Interviewer: What chemical problem does this site on Pseudomonas BamE, a subunit of the beta-barrel assembly machine, pose?

Designer: A binder must displace water from an exposed strand, satisfy its backbone hydrogen bonds and accommodate polar, acidic and greasy side chains. All structures and binding effects here come from computation rather than measurement.

Interviewer: The target sequence is: MIKQSLAFAALLATLGGCATNPENPVDYVTYRHEPLVEQVKIGMTKEQALALGGPASSEMGRTVYPGSCNNYVLNHDGKEQPYYVAFDANDRVQDKGFLTCKEMETNERTKNKL

The starting minibinder is: SAEAIRRLVRARLRQAQSDLSPPASVRRVSPDLLIVTLEDGRELEFKEEAESGTRVRYRFQLDPNTRVFLTAPKSDIEALQ

Predicted complex (target, then binder):
């Protein structure tokens, strides 16, 4: 039972591990009430996302796909965690997650090579 | 304080995954410009972009494609003088 649970968790991490930089799935629990995590949705305008999450820590242009990416740092009880929001060429939220923009870009480059 | 700003700059440069050496000092050259001197002697220009309430936001162009923001209390910025 415990071994199968660990193997299942390892299998999930392995699936996410096809990316060079996997997310930590525990972060989805820890930061679940952050506005960026809870309220920002795929398809939102950049204006709406900024209103919910505030100003980014940094921003960069995307290189694999057109658009831009905002880096944020979430904080829950003093525990800091990078969070990105990626926008498409029309400034709509296309993806988001518990990585930096640079880590996400590396993942996109890796997937694009395959 | 100056130390608080220096630590914040260090955190922001690390979060942007820059290759820059750590910041050694921060000084306010003008109301809208902070100069951050790195441990390797390079100087970074953080230019004021916005003020809101008790905070000021500065912008640094890390490379042609990446901008780093520093948002700090006005009291910490004023202490740099």
């Amino acid at each position: 039972m415990i071994k199968q649970s660990l193997a299942f968790a390892a299998l999930l991490a392995t699936l996410g591990g096809c990316a060079t930089n996997p997310e930590n799935p525990v972060d989805y629990v820890t930061y679940r009430h952050e506005p960026l995590v809870e309220q920002v949705k795929i398809g939102m305008t950049k204006e709406q996302a900024l209103a919910l999450g505030g100003p980014a820590s940094s921003e960069m242009g995307r290189t694999v796909y057109p658009g831009s990416c905002n880096n944020y740092v979430l904080n829950h009880d003093g525990k800091e965690q990078p969070y990105y929001v990626a926008f498409d060429a029309n400034d709509r939220v296309q993806d988001k997650g518990f990585l930096t923009c640079k880590e996400m870009e590396t993942n996109e480059r890796t997937k694009n090579k395959l | 304080s100056a130390e608080a700003i220096r630590r914040l700059v260090r955190a922001r440069l690390r979060q942007a995954q820059s290759d820059l050496s750590p910041p050694a000092s921060v000084r306010r050259v003008s109301p809208d410009l902070l100069i951050v001197t790195l441990e390797d002697g390079r100087e970074l220009e953080f230019k004021e972009e916005a003020e809101s309430g008790t905070r000021v936001r500065y912008r640094f162009q890390l490379d042609p494609n990446t901008r780093v923001f520093l948002t700090a209390p006005k009291s910490d910025i004023e202490a740099l003088q």

Mutations are always in the binder, and target residues are marked as BamE's. The first variant has leucine in place of Arg57, aspartate in place of Asn65, tryptophan in place of Arg67 and leucine in place of Phe69. The original residues respectively graze BamE Pro55 and bond to its Gly61, Glu59 and Ser57. Is predicted binding better, or not?

Designer: It's worse, and no reliable bound arrangement emerges. Strand pairing may be disrupted, but no single mutation can be blamed.

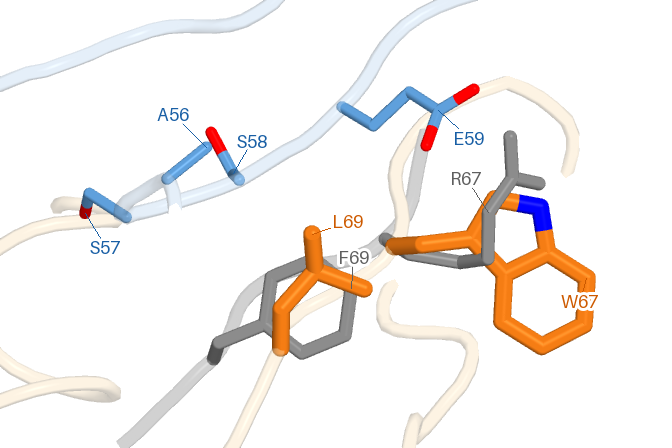
Leucine in place of Phe69 and tryptophan in place of Arg67, with old side chains gray, new ones orange and BamE Ala56 through Glu59 blue. These views use one predicted model apiece and draw its polar contacts as dashes; some don't hold up in repeat predictions, and the text doesn't count them.

Interviewer: Helical Arg12 rests against BamE Ser57. Which way does serine in place of Arg12 shift affinity?

Designer: Upward, in the prediction, so it stays. Serine keeps that contact, suggesting that a small side chain fits more easily.

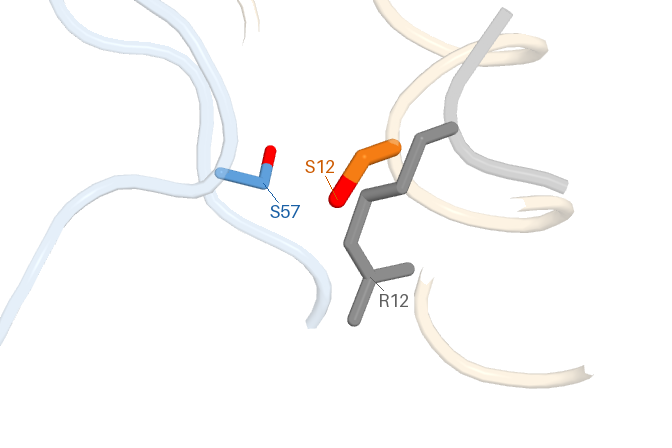
Serine in place of Arg12, beside BamE Ser57.

Interviewer: Loop residue Asn65 packs against BamE Gly61 and bonds to it through both backbone and side chain. Does glutamate in place of Asn65 make a stronger partner than the best design so far?

Designer: No, a far weaker one is predicted. Only the backbone bond survives, and binder Gln15 loses contact with BamE Pro82. Glutamate lacks asparagine's side-chain hydrogen-bond donor, which probably matters.

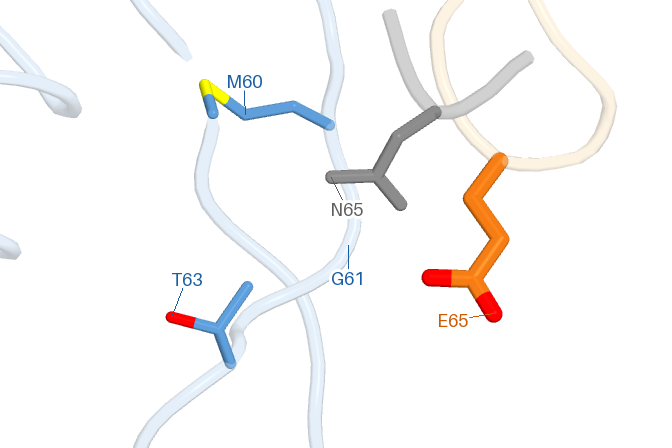
Glutamate in place of Asn65, near BamE Met60, Gly61 and Thr63.

Interviewer: Is binding better with tyrosine in place of that same Asn65?

Designer: It's computed to be far worse. Again only the backbone bond remains, so the short amide seems especially suited to BamE Gly61.

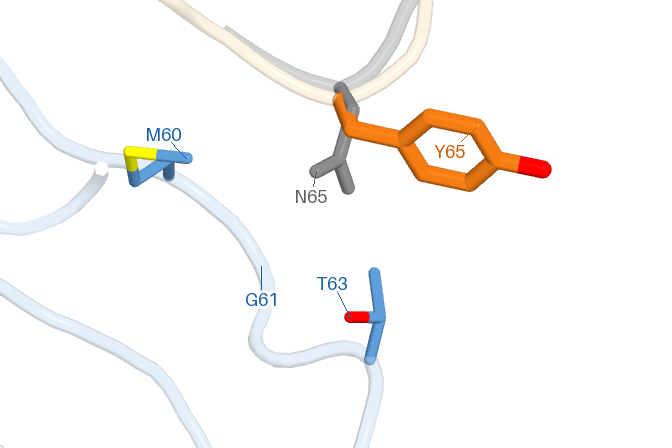
Tyrosine in place of Asn65, near BamE Met60, Gly61 and Thr63.

Interviewer: Strand residue Thr66 lies against BamE Met60. Where does leucine in place of Thr66 send affinity?

Designer: Downward, as modelled. Leucine only brushes BamE Ser58 through Met60, although binder Gln17 gains contact with BamE Thr100. Threonine, branched close to the backbone, may support the strand better.

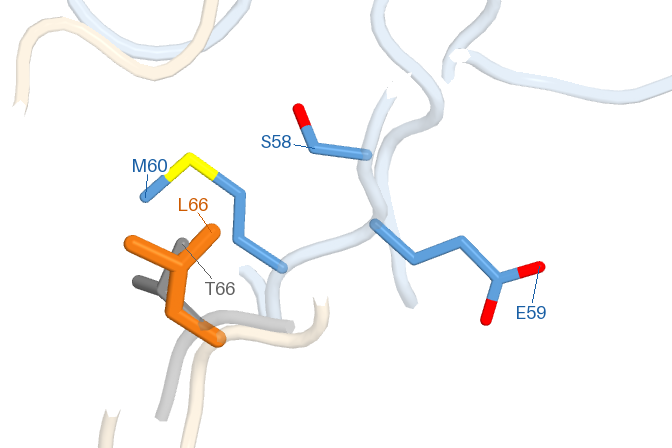
Leucine in place of Thr66, beside BamE Ser58, Glu59 and Met60.

Interviewer: Helical Arg14 has no lasting target contact. Does phenylalanine in place of Arg14 give a stronger partner?

Designer: No, the prediction is weaker. Phenylalanine makes no lasting contact either, so contacts don't explain it.

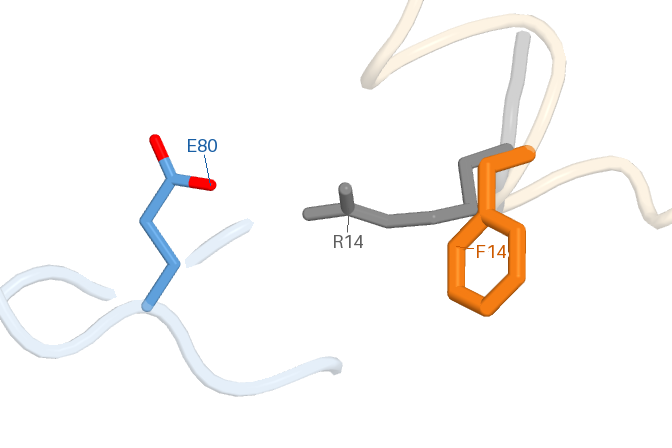
Phenylalanine in place of Arg14, with BamE Glu80.

Interviewer: Ser75, in the second helix, sits off the interface. Is binding better with lysine in place of Ser75?

Designer: Predicted to be better, yes, and it's kept. Lysine also sits clear of BamE, leaving the cause uncertain.

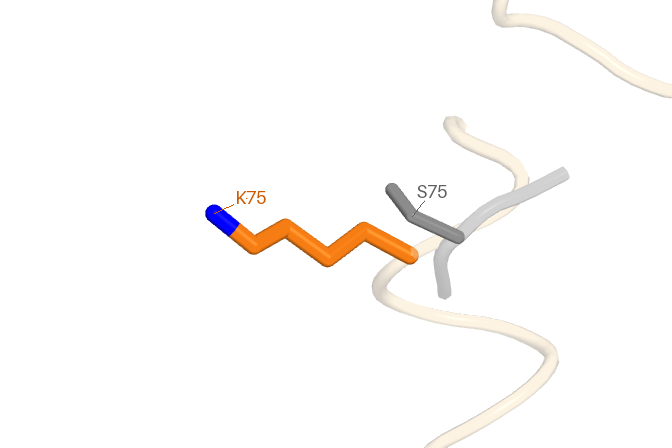
Lysine in place of Ser75, with no BamE residue close enough to draw.

Interviewer: Helical Ala11 nestles against BamE Val73. Predict the affinity shift for histidine in place of Ala11.

Designer: A steep drop is expected. Histidine hydrogen-bonds to BamE Glu80 but gives up the valine contact, while binder Gln15 and Val68 lose some packing. The ring is probably too bulky.

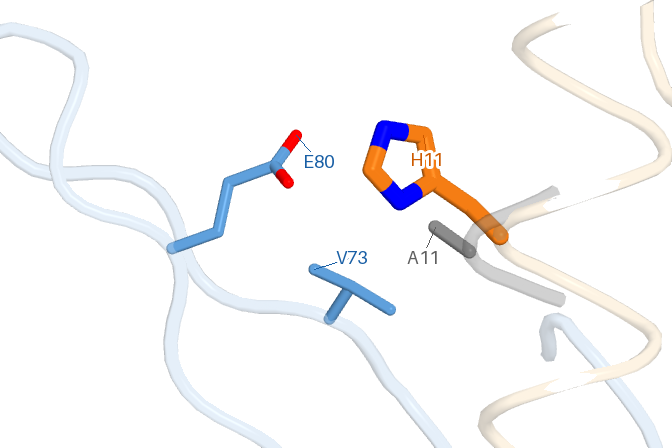
Histidine in place of Ala11, near BamE Val73 and Glu80.

Interviewer: Strand residue Phe69 pairs with BamE Ser57 and covers its Ser57 through Glu59. Does leucine in place of Phe69, alone, make a stronger partner?

Designer: No, a weaker one, as computed. Backbone pairing holds, but packing shifts to BamE Ala56 and Glu59, and binder Ala11 and Val68 lose contacts. A flat ring may cover this strand better.

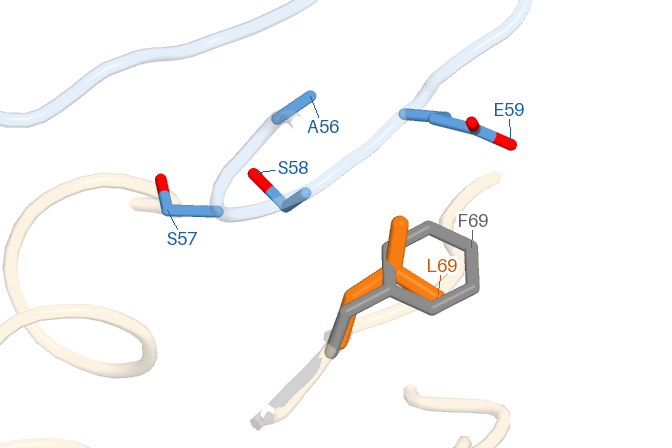
Leucine in place of Phe69, beside BamE Ala56 through Glu59.

Interviewer: Back beside BamE Met60, is binding better with alanine in place of Thr66?

Designer: It's predicted to be far worse. Alanine still touches that methionine, but binder Ala11 and Gln15 lose packing while Gln17 gains some. Losing threonine's strand preference may shift how the binder sits.

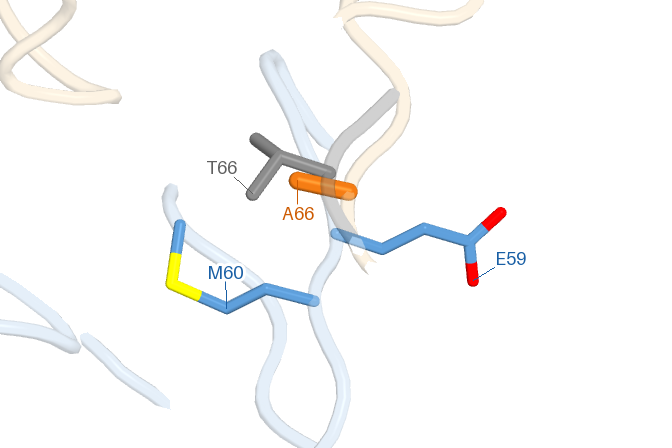
Alanine in place of Thr66, near BamE Glu59 and Met60.

Interviewer: Helical Gln15 hydrogen-bonds to BamE Ser57 and touches its Val73, Pro82 and Thr100. Which way does alanine in place of Gln15 move affinity?

Designer: Predicted affinity rises, so it carries forward. Alanine merely skims the surface, but binder Gln17 gains hydrogen bonds to BamE Thr100 and Lys102. Removing bulk may let that loop settle.

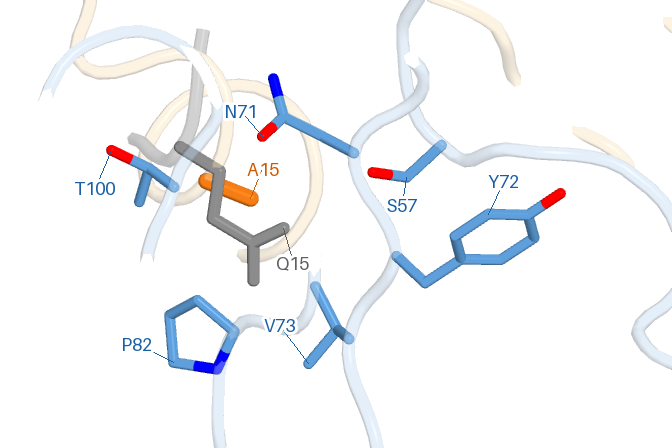
Alanine in place of Gln15, near BamE Ser57, Asn71, Val73, Pro82 and Thr100.

Interviewer: Ser12 now only grazes BamE Ser57. Does glutamine in place of Ser12 give a stronger partner?

Designer: No, a much weaker one is expected, even though glutamine packs against that serine and hydrogen-bonds to it. Like arginine, it may be too long for the helix to sit comfortably.

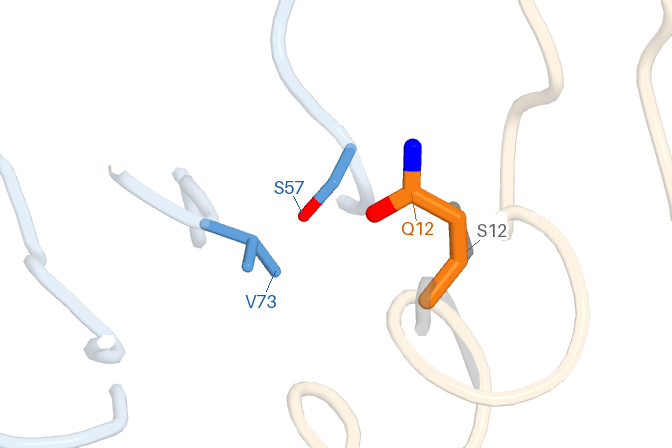
Glutamine in place of Ser12, beside BamE Ser57.

Interviewer: Strand residue Arg67 makes a backbone bond and a salt bridge with BamE Glu59. Is binding better with glutamate in place of Arg67?

Designer: Not better; the prediction is about unchanged, so arginine stays. The backbone bond persists despite neighbouring negative charges, suggesting that the salt bridge contributes little.

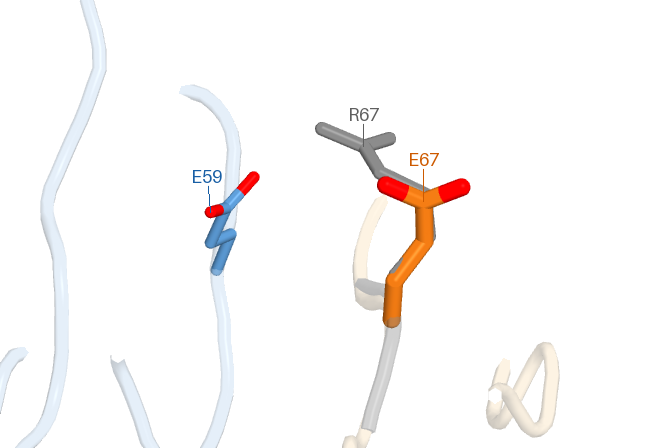
Glutamate in place of Arg67, beside BamE Glu59.

Interviewer: Thr66 still meets BamE Met60. Where does glycine in place of Thr66 take affinity?

Designer: Downward, as modelled. Glycine hardly reaches BamE Glu59 and Met60 and probably loosens the strand. Why alanine's penalty is larger is unclear.

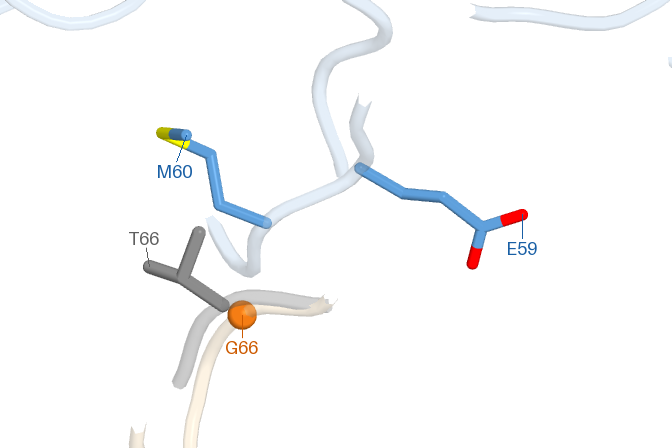
Glycine in place of Thr66, near BamE Glu59 and Met60.

Interviewer: Another variant combines glycine in place of Gln17, glutamate in place of Asp32, methionine in place of Arg59 and histidine in place of Leu70. Of these, only Gln17 steadily touches BamE, at Thr100 and Lys102. A stronger partner?

Designer: Yes, stronger by prediction, and all four are kept. Glycine retains only the backbone bond to BamE Lys102, the others make no lasting contact, and binder Val68 regains BamE Ser58. No mutation can be credited individually.

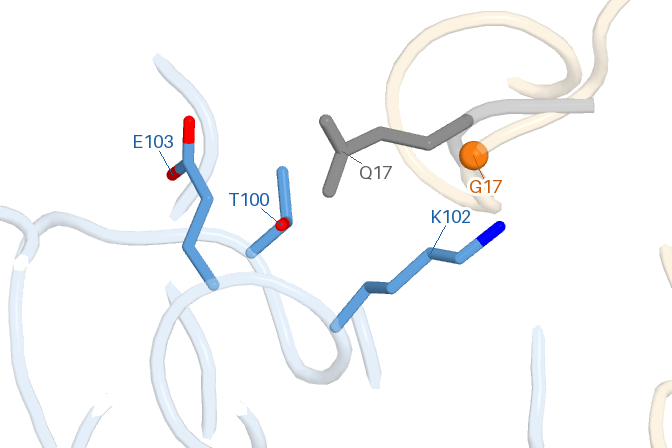
Glycine in place of Gln17, near BamE Thr100, Lys102 and Glu103.

Interviewer: Loop residue Pro31 lies away from the target. Is binding better with alanine in place of Pro31?

Designer: It's computed to be worse. Alanine stays distant, yet binder Val68 and Thr71 lose packing while Arg57 gains a bond to BamE Ala56. Proline's rigidity may help shape the fold.

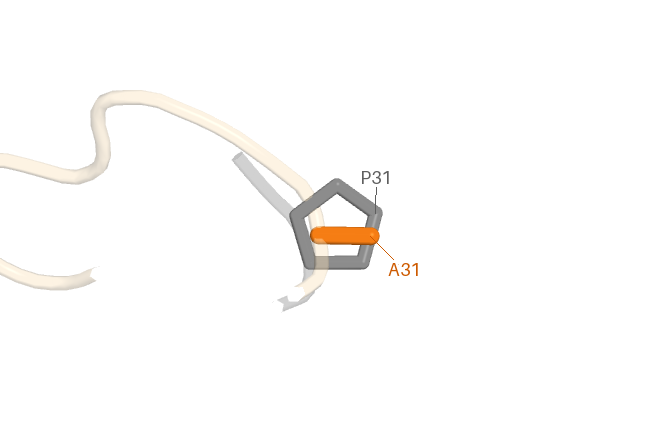
Alanine in place of Pro31, with no BamE residue close enough to draw.

Interviewer: Strand residue Thr71 rests on BamE Pro55. Predict the shift for glutamate in place of Thr71.

Designer: Sharply downward in modelled affinity, and the binder can't be placed with confidence. A longer, charged side chain may be unwelcome against that nonpolar ring.

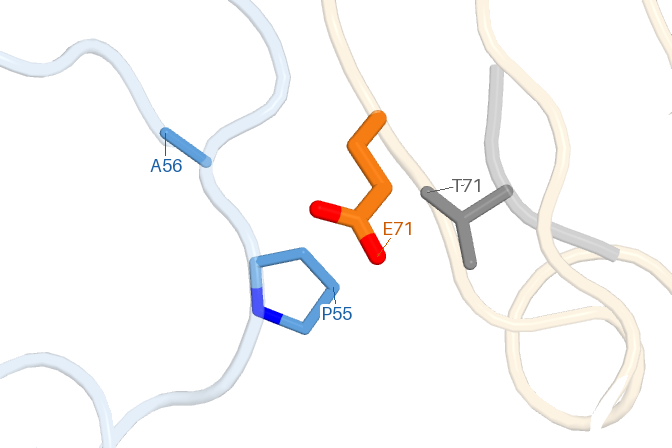
Glutamate in place of Thr71, overlaid on the earlier design's pose near BamE Pro55 and Ala56.

Interviewer: Ser30, on the first strand, is outside the interface. Does threonine in place of Ser30 make a stronger partner?

Designer: No, a roughly equivalent one is predicted, so serine stays. Threonine is chemically similar and also away from BamE, which probably explains it.

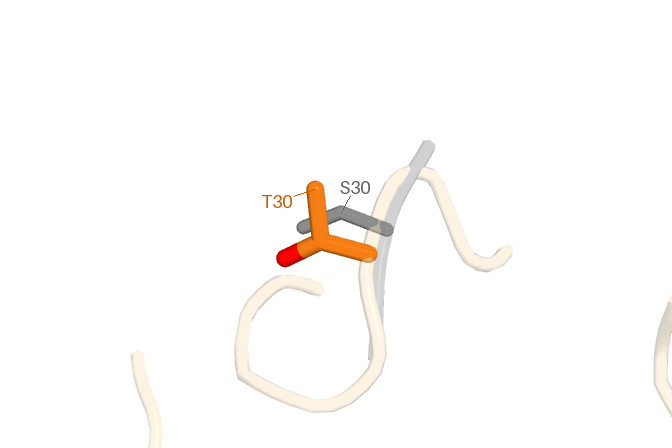
Threonine in place of Ser30, with no BamE residue close enough to draw.

Interviewer: Ala11 still touches BamE Val73. Is binding better with valine in place of Ala11?

Designer: It's expected to be worse. Valine keeps that contact and adds BamE Glu80, but, as with histidine, space seems limited.

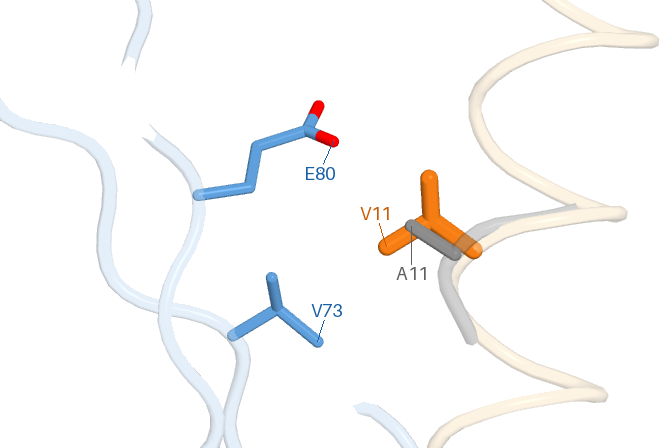
Valine in place of Ala11, near BamE Val73 and Glu80.

Interviewer: Which design is best overall?

Designer: The one carrying Ser12, Ala15, Gly17, Glu32, Met59, His70 and Lys75. It's predicted to bind far better than the start, with a confidently modelled interface. Its sequence is: SAEAIRRLVRASLRAAGSDLSPPASVRRVSPELLIVTLEDGRELEFKEEAESGTRVRYMFQLDPNTRVFHTAPKKDIEALQ

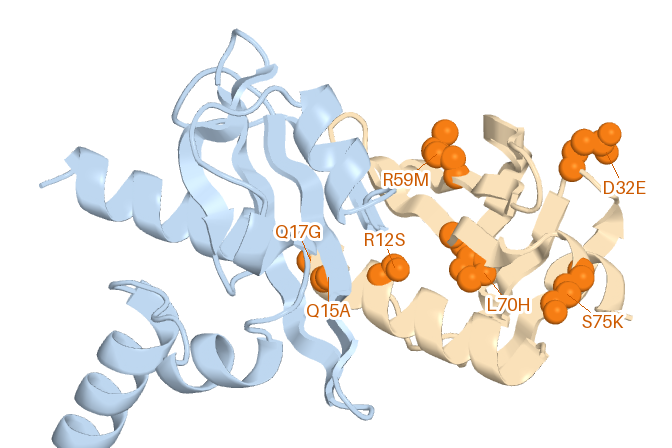
The final complex, with BamE pale blue, the binder pale orange and side chains that differ from the start as orange spheres.

Interviewer: So what does this target want from a binder?

Designer: The predictions favor strand pairing, with the backbones of binder positions 65, 67 and 69 bonded to BamE Gly61, Glu59 and Ser57. Along that stretch they prefer asparagine's short amide at 65, threonine at 66 against BamE Met60, phenylalanine's ring at 69 and threonine over glutamate at 71 against BamE Pro55. Binder Val68 adds packing on BamE Ser58, and position 67 tolerates either charge.

On the binder's helix, they favor small residues: alanine at 11 against BamE Val73, serine at 12 and alanine at 15. Position 17 can reach BamE Lys102 through its backbone alone, and binder Pro31 and Arg14 are worth retaining despite making no lasting contact. The predictions argue against bulk on the helix face that meets BamE, even when it brings an extra hydrogen bond.